Side-chain choices for a minibinder against L-rhamnose 1-epimerase

How does a small protein grip a surface where nonpolar patches lie among charged side chains? This site on bacterial L-rhamnose 1-epimerase combines helices bearing alanines, a tryptophan and several acidic residues with a largely nonpolar stretch of loop. A binder must displace water there and offer suitable partners in return.

Target sequence: MSPRAPQRHAFVVGVRPEHRERYLDLHRAVWPQVEQTLREANITNYSIFLTGDTLFAYYEYVGDDHEADLARVAADPVSQEWWTHTDPCQRRIAEERVPGALWQPIDEIWHLS

Starting minibinder, 72 residues: MKIIIQSKRLPIEDNPGHFYQLIDIFIEIDGRIVHQSRVLVEFPIDASDEEVERVAERLGRRAAEYVLRQRQ

The predicted pose of the binder on its target:
Amino acid sequence: MSPRAPQRHAFVVGVRPEHRERYLDLHRAVWPQVEQTLREANITNYSIFLTGDTLFAYYEYVGDDHEADLARVAADPVSQEWWTHTDPCQRRIAEERVPGALWQPIDEIWHLS
Amino acid sequence: MKIIIQSKRLPIEDNPGHFYQLIDIFIEIDGRIVHQSRVLVEFPIDASDEEVERVAERLGRRAAEYVLRQRQ
């Protein structure tokens, strides 16, 4: 059996300047059940980075069906409540690939393992 | 192909006279979820449930069109 490389996913979204500090405060102590739900969805090495008013997210996926696992995360009531705090701090970027979505996927143009 | 929409009004109101709706969109093909996205939409506070539903359905159709283009 050969090991499989994880899928790598990266995204961008804007942060509203008036809610930047609230966003940072929330992420100093992400709720433990939110973290657990992500782990159970086979998501690992998840980071959110900030420069100016732009947030970049990166994670690796090690499961067998990424969209199905995302759907399970989306259905989790604690995660839903968490997003009612974080999503209003965010705003769409001007160039969107996924229509209307907050977090927009970005291309990986190079990788070194 | 099936479009699945879950919608929730958020309790935070930082723009007087408006509310936010969080719309979660899934596209299912052959029994499998192949797409998920979250859209945050601002409505006037007096927007009807029917107006919210129409907007959510339009967003769902746009997501479905996006998925179909990616699979061509």
């Amino acid at each position: 059996m050969s090991p499989r490389a994880p899928q790598r996913h990266a995204f961008v979204v804007g942060v509203r300047p008036e809610h930047r500090e609230r966003y940072l405060d929330l992420h100093r102590a992400v709720w433990p059940q939110v973290e657990q739900t992500l782990r159970e969805a086979n998501i690992t090495n998840y980071s959110i980075f900030l420069t100016g008013d732009t947030l970049f997210a990166y994670y690796e996926y090690v499961g067998d069906d990424h969209e199905a696992d995302l759907a399970r995360v989306a259905a989790d009531p604690v995660s839903q409540e968490w997003w009612t705090h974080t999503d209003p701090c965010q705003r769409r970027i001007a160039e969107e690939r996924v229509p209307g979505a907050l977090w927009q996927p970005i291309d990986e143009i190079w990788h070194l393992s | 192909m099936k479009i699945i929409i879950q919608s929730k009004r958020l309790p935070i109101e930082d723009n007087p006279g408006h509310f936010y709706q969080l719309i979660d969109i899934f596209i299912e093909i052959d029994g499998r979820i192949v797409h998920q996205s979250r859209v945050l939409v601002e409505f006037p506070i007096d927007a009807s449930d029917e107006e919210v539903e129409r907007v959510a359905e339009r967003l769902g159709r746009r997501a479905a069109e996006y998925v179909l283009r990616q699979r061509q």

Every structure and outcome here comes from computational prediction, and none has been confirmed by experiment. Each trial mutates the template, meaning the best binder design so far.

Trial 1. Problem: What follows from mutating binder Val39 to Phe, in the third strand? Solution: Predicted affinity decreases, and the template stands. Valine packs against target Gly100, whereas the variant cannot be placed reliably. The ring may be too large to sit so near the loop's backbone.

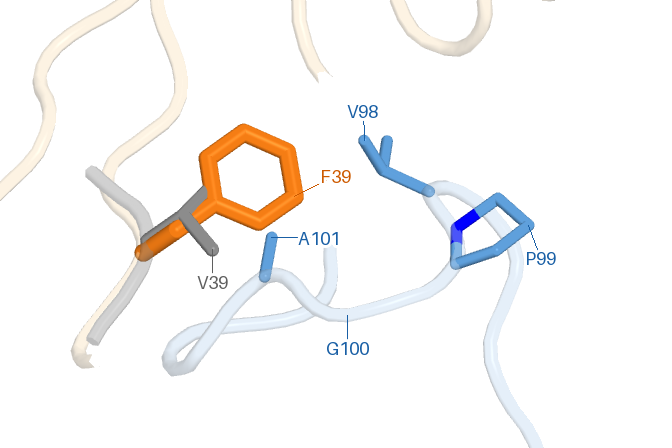
Val39 to Phe near target Val98 through Ala101, with the old side chain gray, the new one orange and target residues blue. The close-ups each come from a single predicted structure, whose polar contacts are dashed; the text goes by what most predictions agree on, which may be fewer bonds.

Trial 2. Problem: And Val39 to Ala? Solution: The variant is predicted to bind better and becomes the template. Alanine only grazes target Gly100, Ala101 and Leu102. Binder Tyr20 replaces Ile12 against target Pro88, and binder Asp14 loses its links to target Arg16 and His19. A smaller side chain seems to let the binder settle differently.

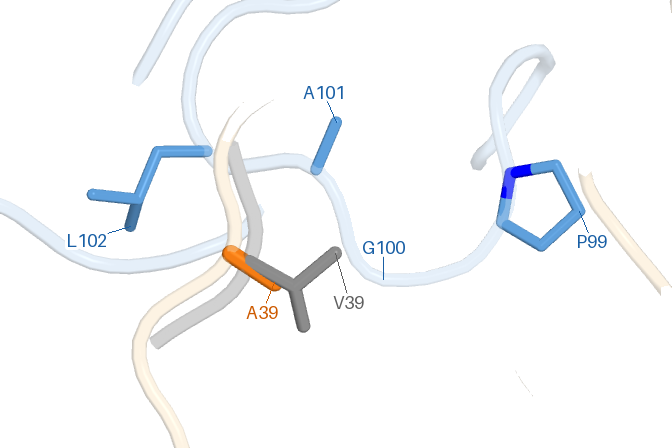
Val39 to Ala near target Pro99 through Leu102.

Trial 3. Problem: What does Ile33 to Ala, in the same binder strand, do? Solution: Predicted affinity increases greatly, and the mutation is carried forward. Isoleucine contacts target Glu67 and Ala71, while alanine reaches only Glu67. The extra bulk may have held the strand away from this helix.

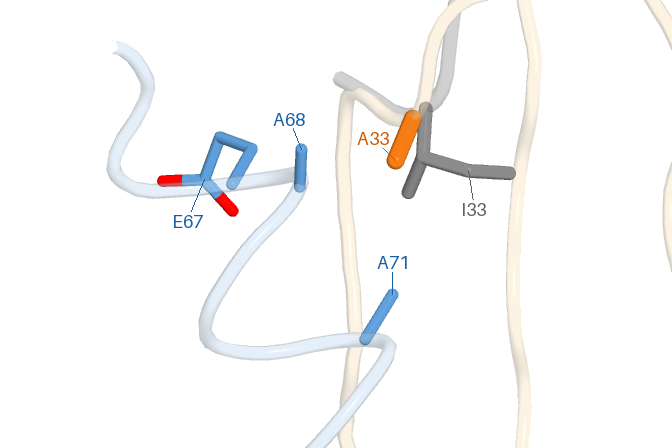
Ile33 to Ala beside target Glu67, Ala68 and Ala71.

Trial 4. Problem: How does binder Arg38 to Met, also in the third strand, fare? Solution: It is predicted to bind far worse, so arginine stays. Arg38 lies against target Trp83, forms a salt bridge with Asp87 and shares a backbone hydrogen bond with Leu102. The variant has no dependable placement, plausibly because neutral methionine cannot pair with the carboxylate.

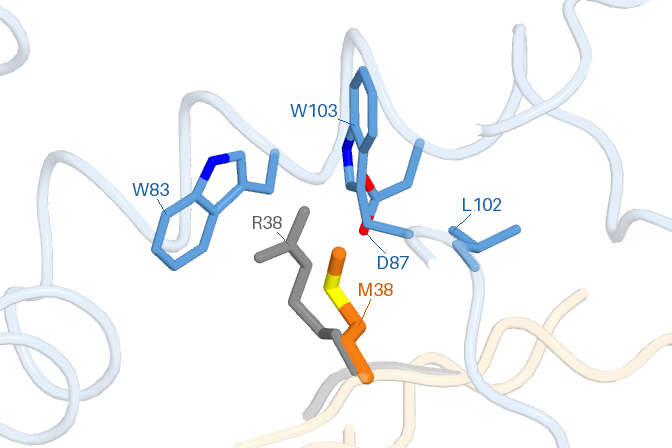
Arg38 to Met, overlaid on the template's pose, with target Trp83, Asp87, Leu102 and Trp103.

Trial 5. Problem: What about binder Arg32 to Lys, earlier in that strand? Solution: Predicted affinity is essentially unchanged, and the template stands. Both positive side chains merely brush target Asp65, so little appears to be at stake. Binder Ala33 loses contact with target Glu67 at no evident cost.

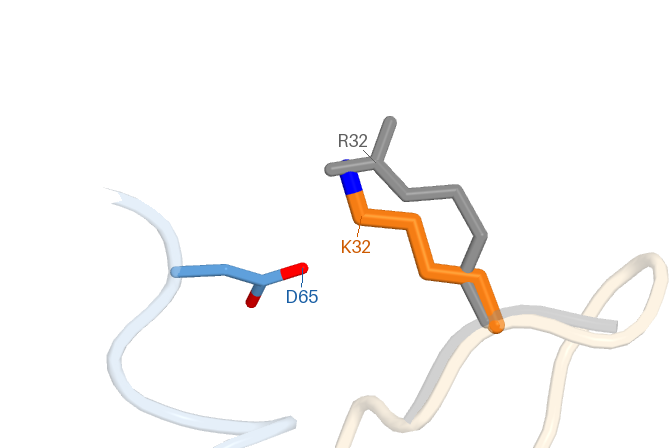
Arg32 to Lys near target Asp65.

Trial 6. Problem: What comes of binder Leu40 to Arg, farther along the strand? Solution: Predicted affinity decreases sharply, and leucine is retained. It rests against target Leu102, while the variant finds no convincing binding arrangement. A long, charged side chain probably suits this nonpolar contact poorly.

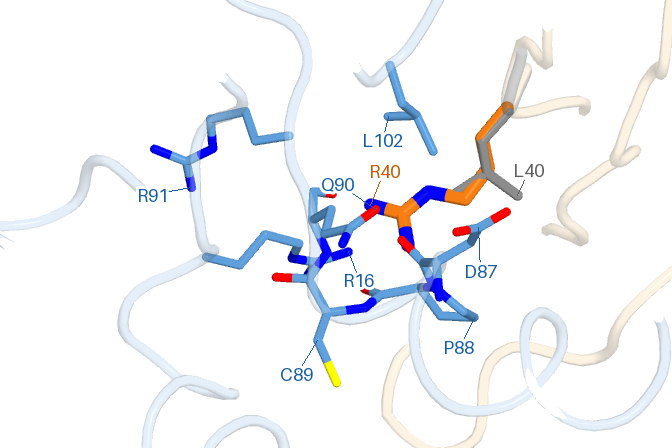
Leu40 to Arg, overlaid on the template's pose, with target residues including Arg16, Asp87, Pro88, Arg91 and Leu102.

Trial 7. Problem: How does binder Ala33 to Val compare with the template? Solution: The variant is predicted to bind much worse, and alanine stays. Valine touches target Ala71 as well as Glu67, just as isoleucine does. Both branched residues trail alanine, suggesting that the added contact reflects crowding.

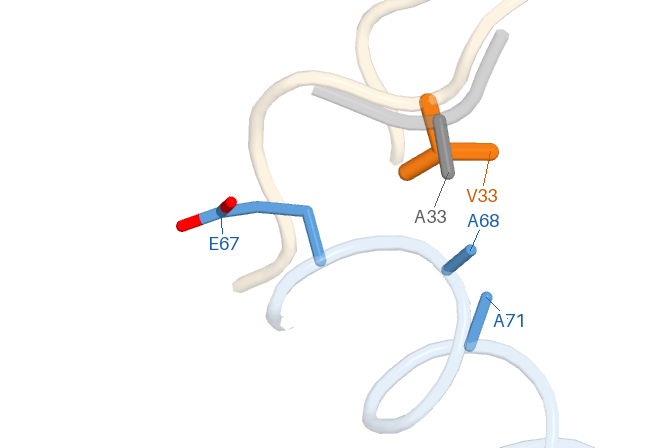
Ala33 to Val beside target Glu67, Ala68 and Ala71.

Trial 8. Problem: What is the effect of Ser37 to Phe, in the binder's third strand? Solution: Predicted affinity decreases steeply, so serine remains. It lightly touches target Val98 and Ala101, and with phenylalanine the modelled complex becomes uncertain. There is probably too little room against the loop for a ring.

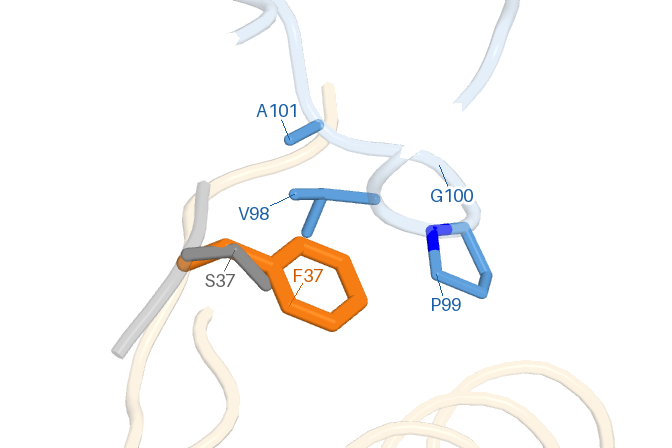
Ser37 to Phe near target Val98 through Ala101.

Trial 9. Problem: Turning to the binder's helix, what does Tyr66 to Asp do? Solution: This design is predicted to bind far worse and is set aside. Tyrosine lies across target Arg97, Val98 and Pro99, whereas the variant has no reliable position on the target. A short carboxylate would likely cover little of this surface and be costly to strip of water.

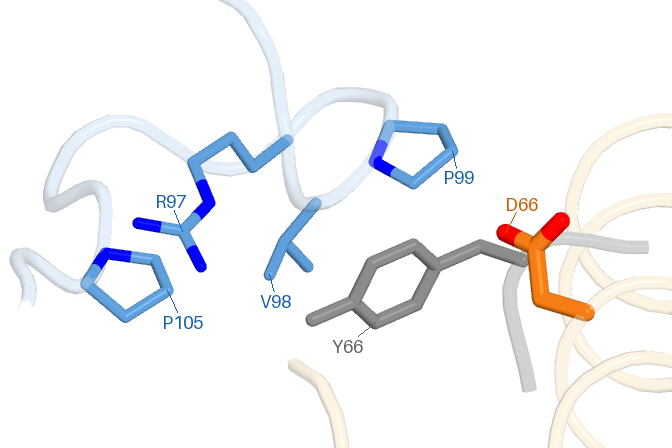
Tyr66 to Asp with target Arg97, Val98, Pro99 and Pro105.

Trial 10. Problem: Back in the third strand, what about binder His35 to Trp? Solution: A large decrease in predicted affinity leaves histidine in place. Either ring contacts target Val98, but with tryptophan, binder Phe26 loses target Ala71 and binder Ala33 loses target Glu67. The larger ring may lever the sheet off the target helix.

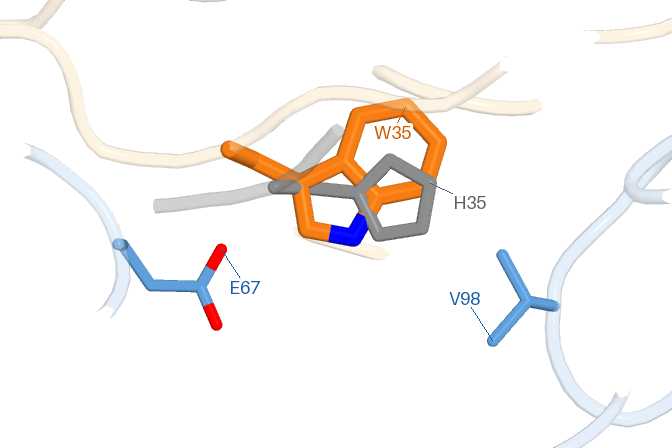
His35 to Trp with target Glu67 and Val98.

Trial 11. Problem: What follows from Asp24 to Phe, in the binder's second strand? Solution: Predicted affinity increases, and this variant becomes the template. Aspartate makes no consistent contact, while phenylalanine packs against target Gln80 and Trp83. Binder Gln6 and Lys8 also engage target Gln80, and binder Leu22 reaches target Trp83, although binder Ala33 and Leu40 part from target Glu67 and Leu102, respectively. The ring plausibly completes a nonpolar cluster around the tryptophan.

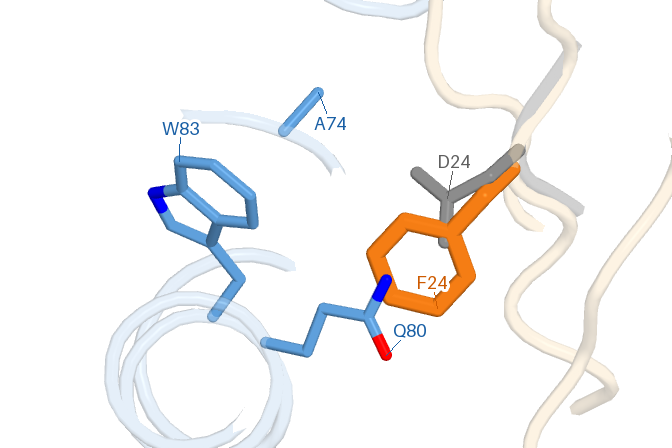
Asp24 to Phe with target Ala74, Gln80 and Trp83.

Trial 12. Problem: How does binder Tyr66 to Arg fare? Solution: It is predicted to bind about equally well, and tyrosine stays. Arginine contacts target Arg97 and Val98 and hydrogen bonds to the Arg97 backbone, but brings two positive charges close. The binder also loses its Gln6 hydrogen bond to target Gln80 and its Lys8 salt bridge to target Glu81. Gains and losses may cancel.

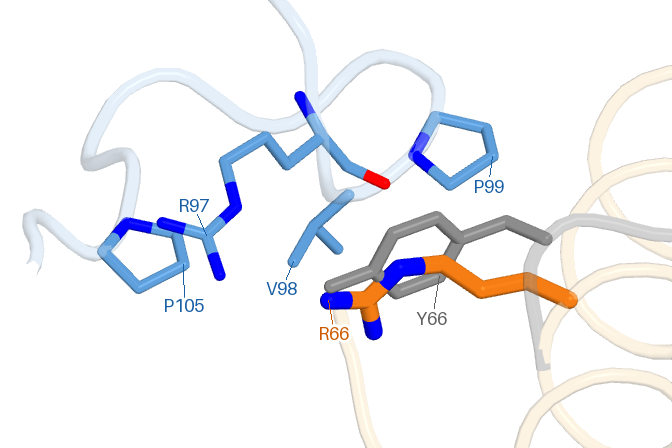
Tyr66 to Arg with target Arg97, Val98, Pro99 and Pro105.

Trial 13. Problem: What does binder Gln36 to Thr do in the third strand? Solution: Predicted affinity holds roughly steady, and the template is kept. Threonine preserves the packing against target Ala71 and Ala74 but misses Leu70. Elsewhere, binder Tyr20 bonds to target Arg16, binder Ala33 regains target Glu67, and binder Tyr66 leaves target Pro99. The Leu70 contact appears replaceable.

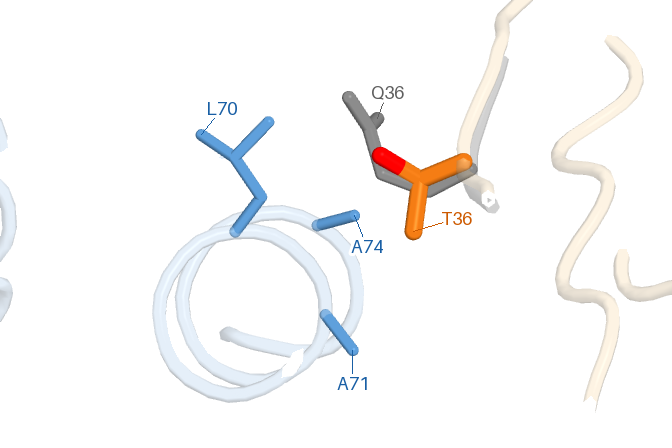
Gln36 to Thr beside target Leu70, Ala71 and Ala74.

Trial 14. Problem: What comes of binder Arg38 to Leu? Solution: Predicted affinity decreases greatly, so arginine is retained. Leucine still meets target Trp83 and makes a backbone hydrogen bond with Leu102, but the salt bridge to Asp87 disappears, as does the bond from binder Gln6 to target Gln80. Together with methionine, this suggests that nonpolar packing cannot replace the charge pair.

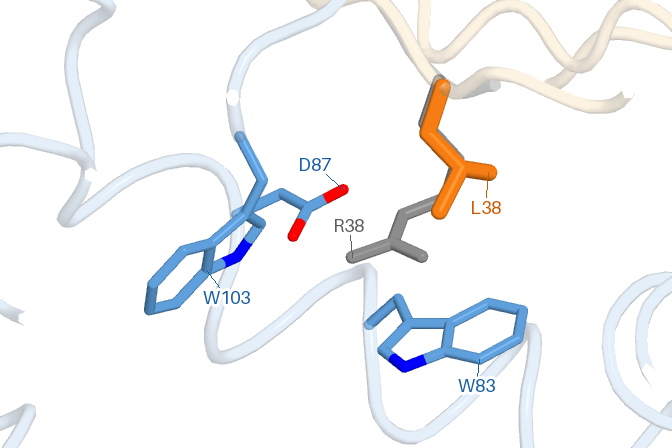
Arg38 to Leu with target Trp83, Asp87 and Trp103.

Trial 15. Problem: What about Gln6 to Lys, in the binder's first strand? Solution: Predicted affinity scarcely moves, and glutamine stays. Lysine gives up the hydrogen bond to target Gln80 and finds no lasting partner. Binder Lys8 also loses target Glu81, and binder Tyr66 loses target Pro99, so these contacts seem to contribute little.

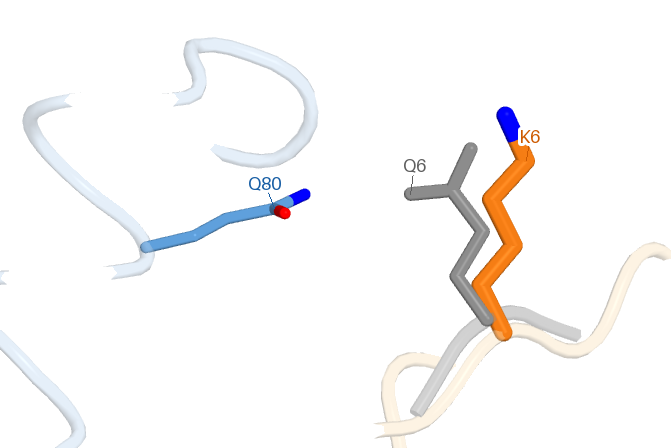
Gln6 to Lys near target Gln80.

Trial 16. Problem: What is the effect of binder Tyr66 to Leu? Solution: The variant is predicted to bind much like the template, which stands. Of tyrosine's target partners, leucine keeps only Val98. Binder Tyr20 gains a hydrogen bond to target Arg16, while binder Gln6 and Lys8 lose their polar links. Tyrosine, arginine and leucine all cover Val98, which may be this position's main job.

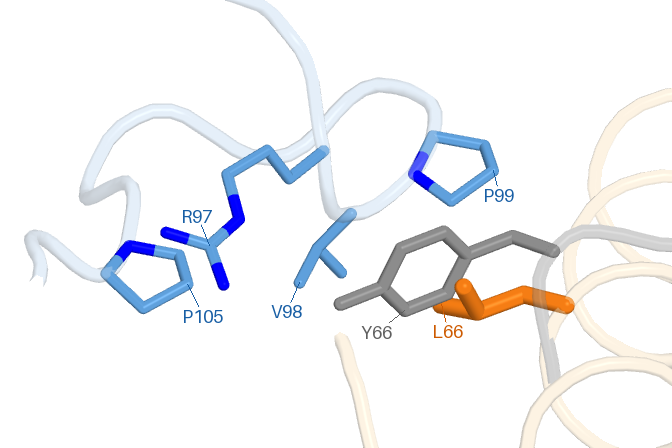
Tyr66 to Leu with target Arg97, Val98, Pro99 and Pro105.

The best design overall comes from trial 11. It combines Val39 to Ala, Ile33 to Ala and Asp24 to Phe, has a confidently modelled interface, and is predicted to bind far better than the start.

Final sequence: MKIIIQSKRLPIEDNPGHFYQLIFIFIEIDGRAVHQSRALVEFPIDASDEEVERVAERLGRRAAEYVLRQRQ

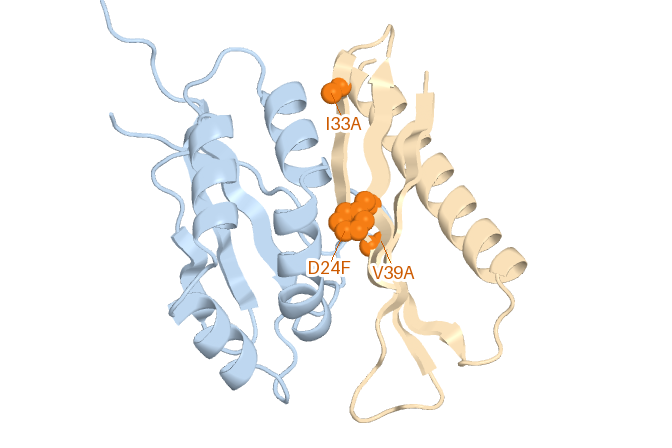
The final complex, with the target pale blue, the binder pale orange and side chains that differ from the start as orange spheres.

What, then, does this target want? Around target Trp83 and Asp87, the predictions favor arginine at binder position 38, supplying both packing and a salt bridge, and phenylalanine over aspartate at 24. They favor leucine over arginine at binder position 40, which ends up against target Asp87 and Pro88. At binder position 66, tyrosine, arginine and leucine, each able to cover target Val98, serve about equally. Binder Leu10, Tyr20, Leu22, Phe26 and Arg62 add modelled packing, though no trial tests them, while positions 6, 32 and 36 tolerate the polar replacements tried.

Where the binder's third strand approaches the target's helix and loop, the predictions favor small side chains, with alanine at 33 and 39 and serine at 37. They argue against branched residues at 33, tryptophan at 35, phenylalanine at 37 or 39, a nonpolar replacement at 38 and aspartate at 66.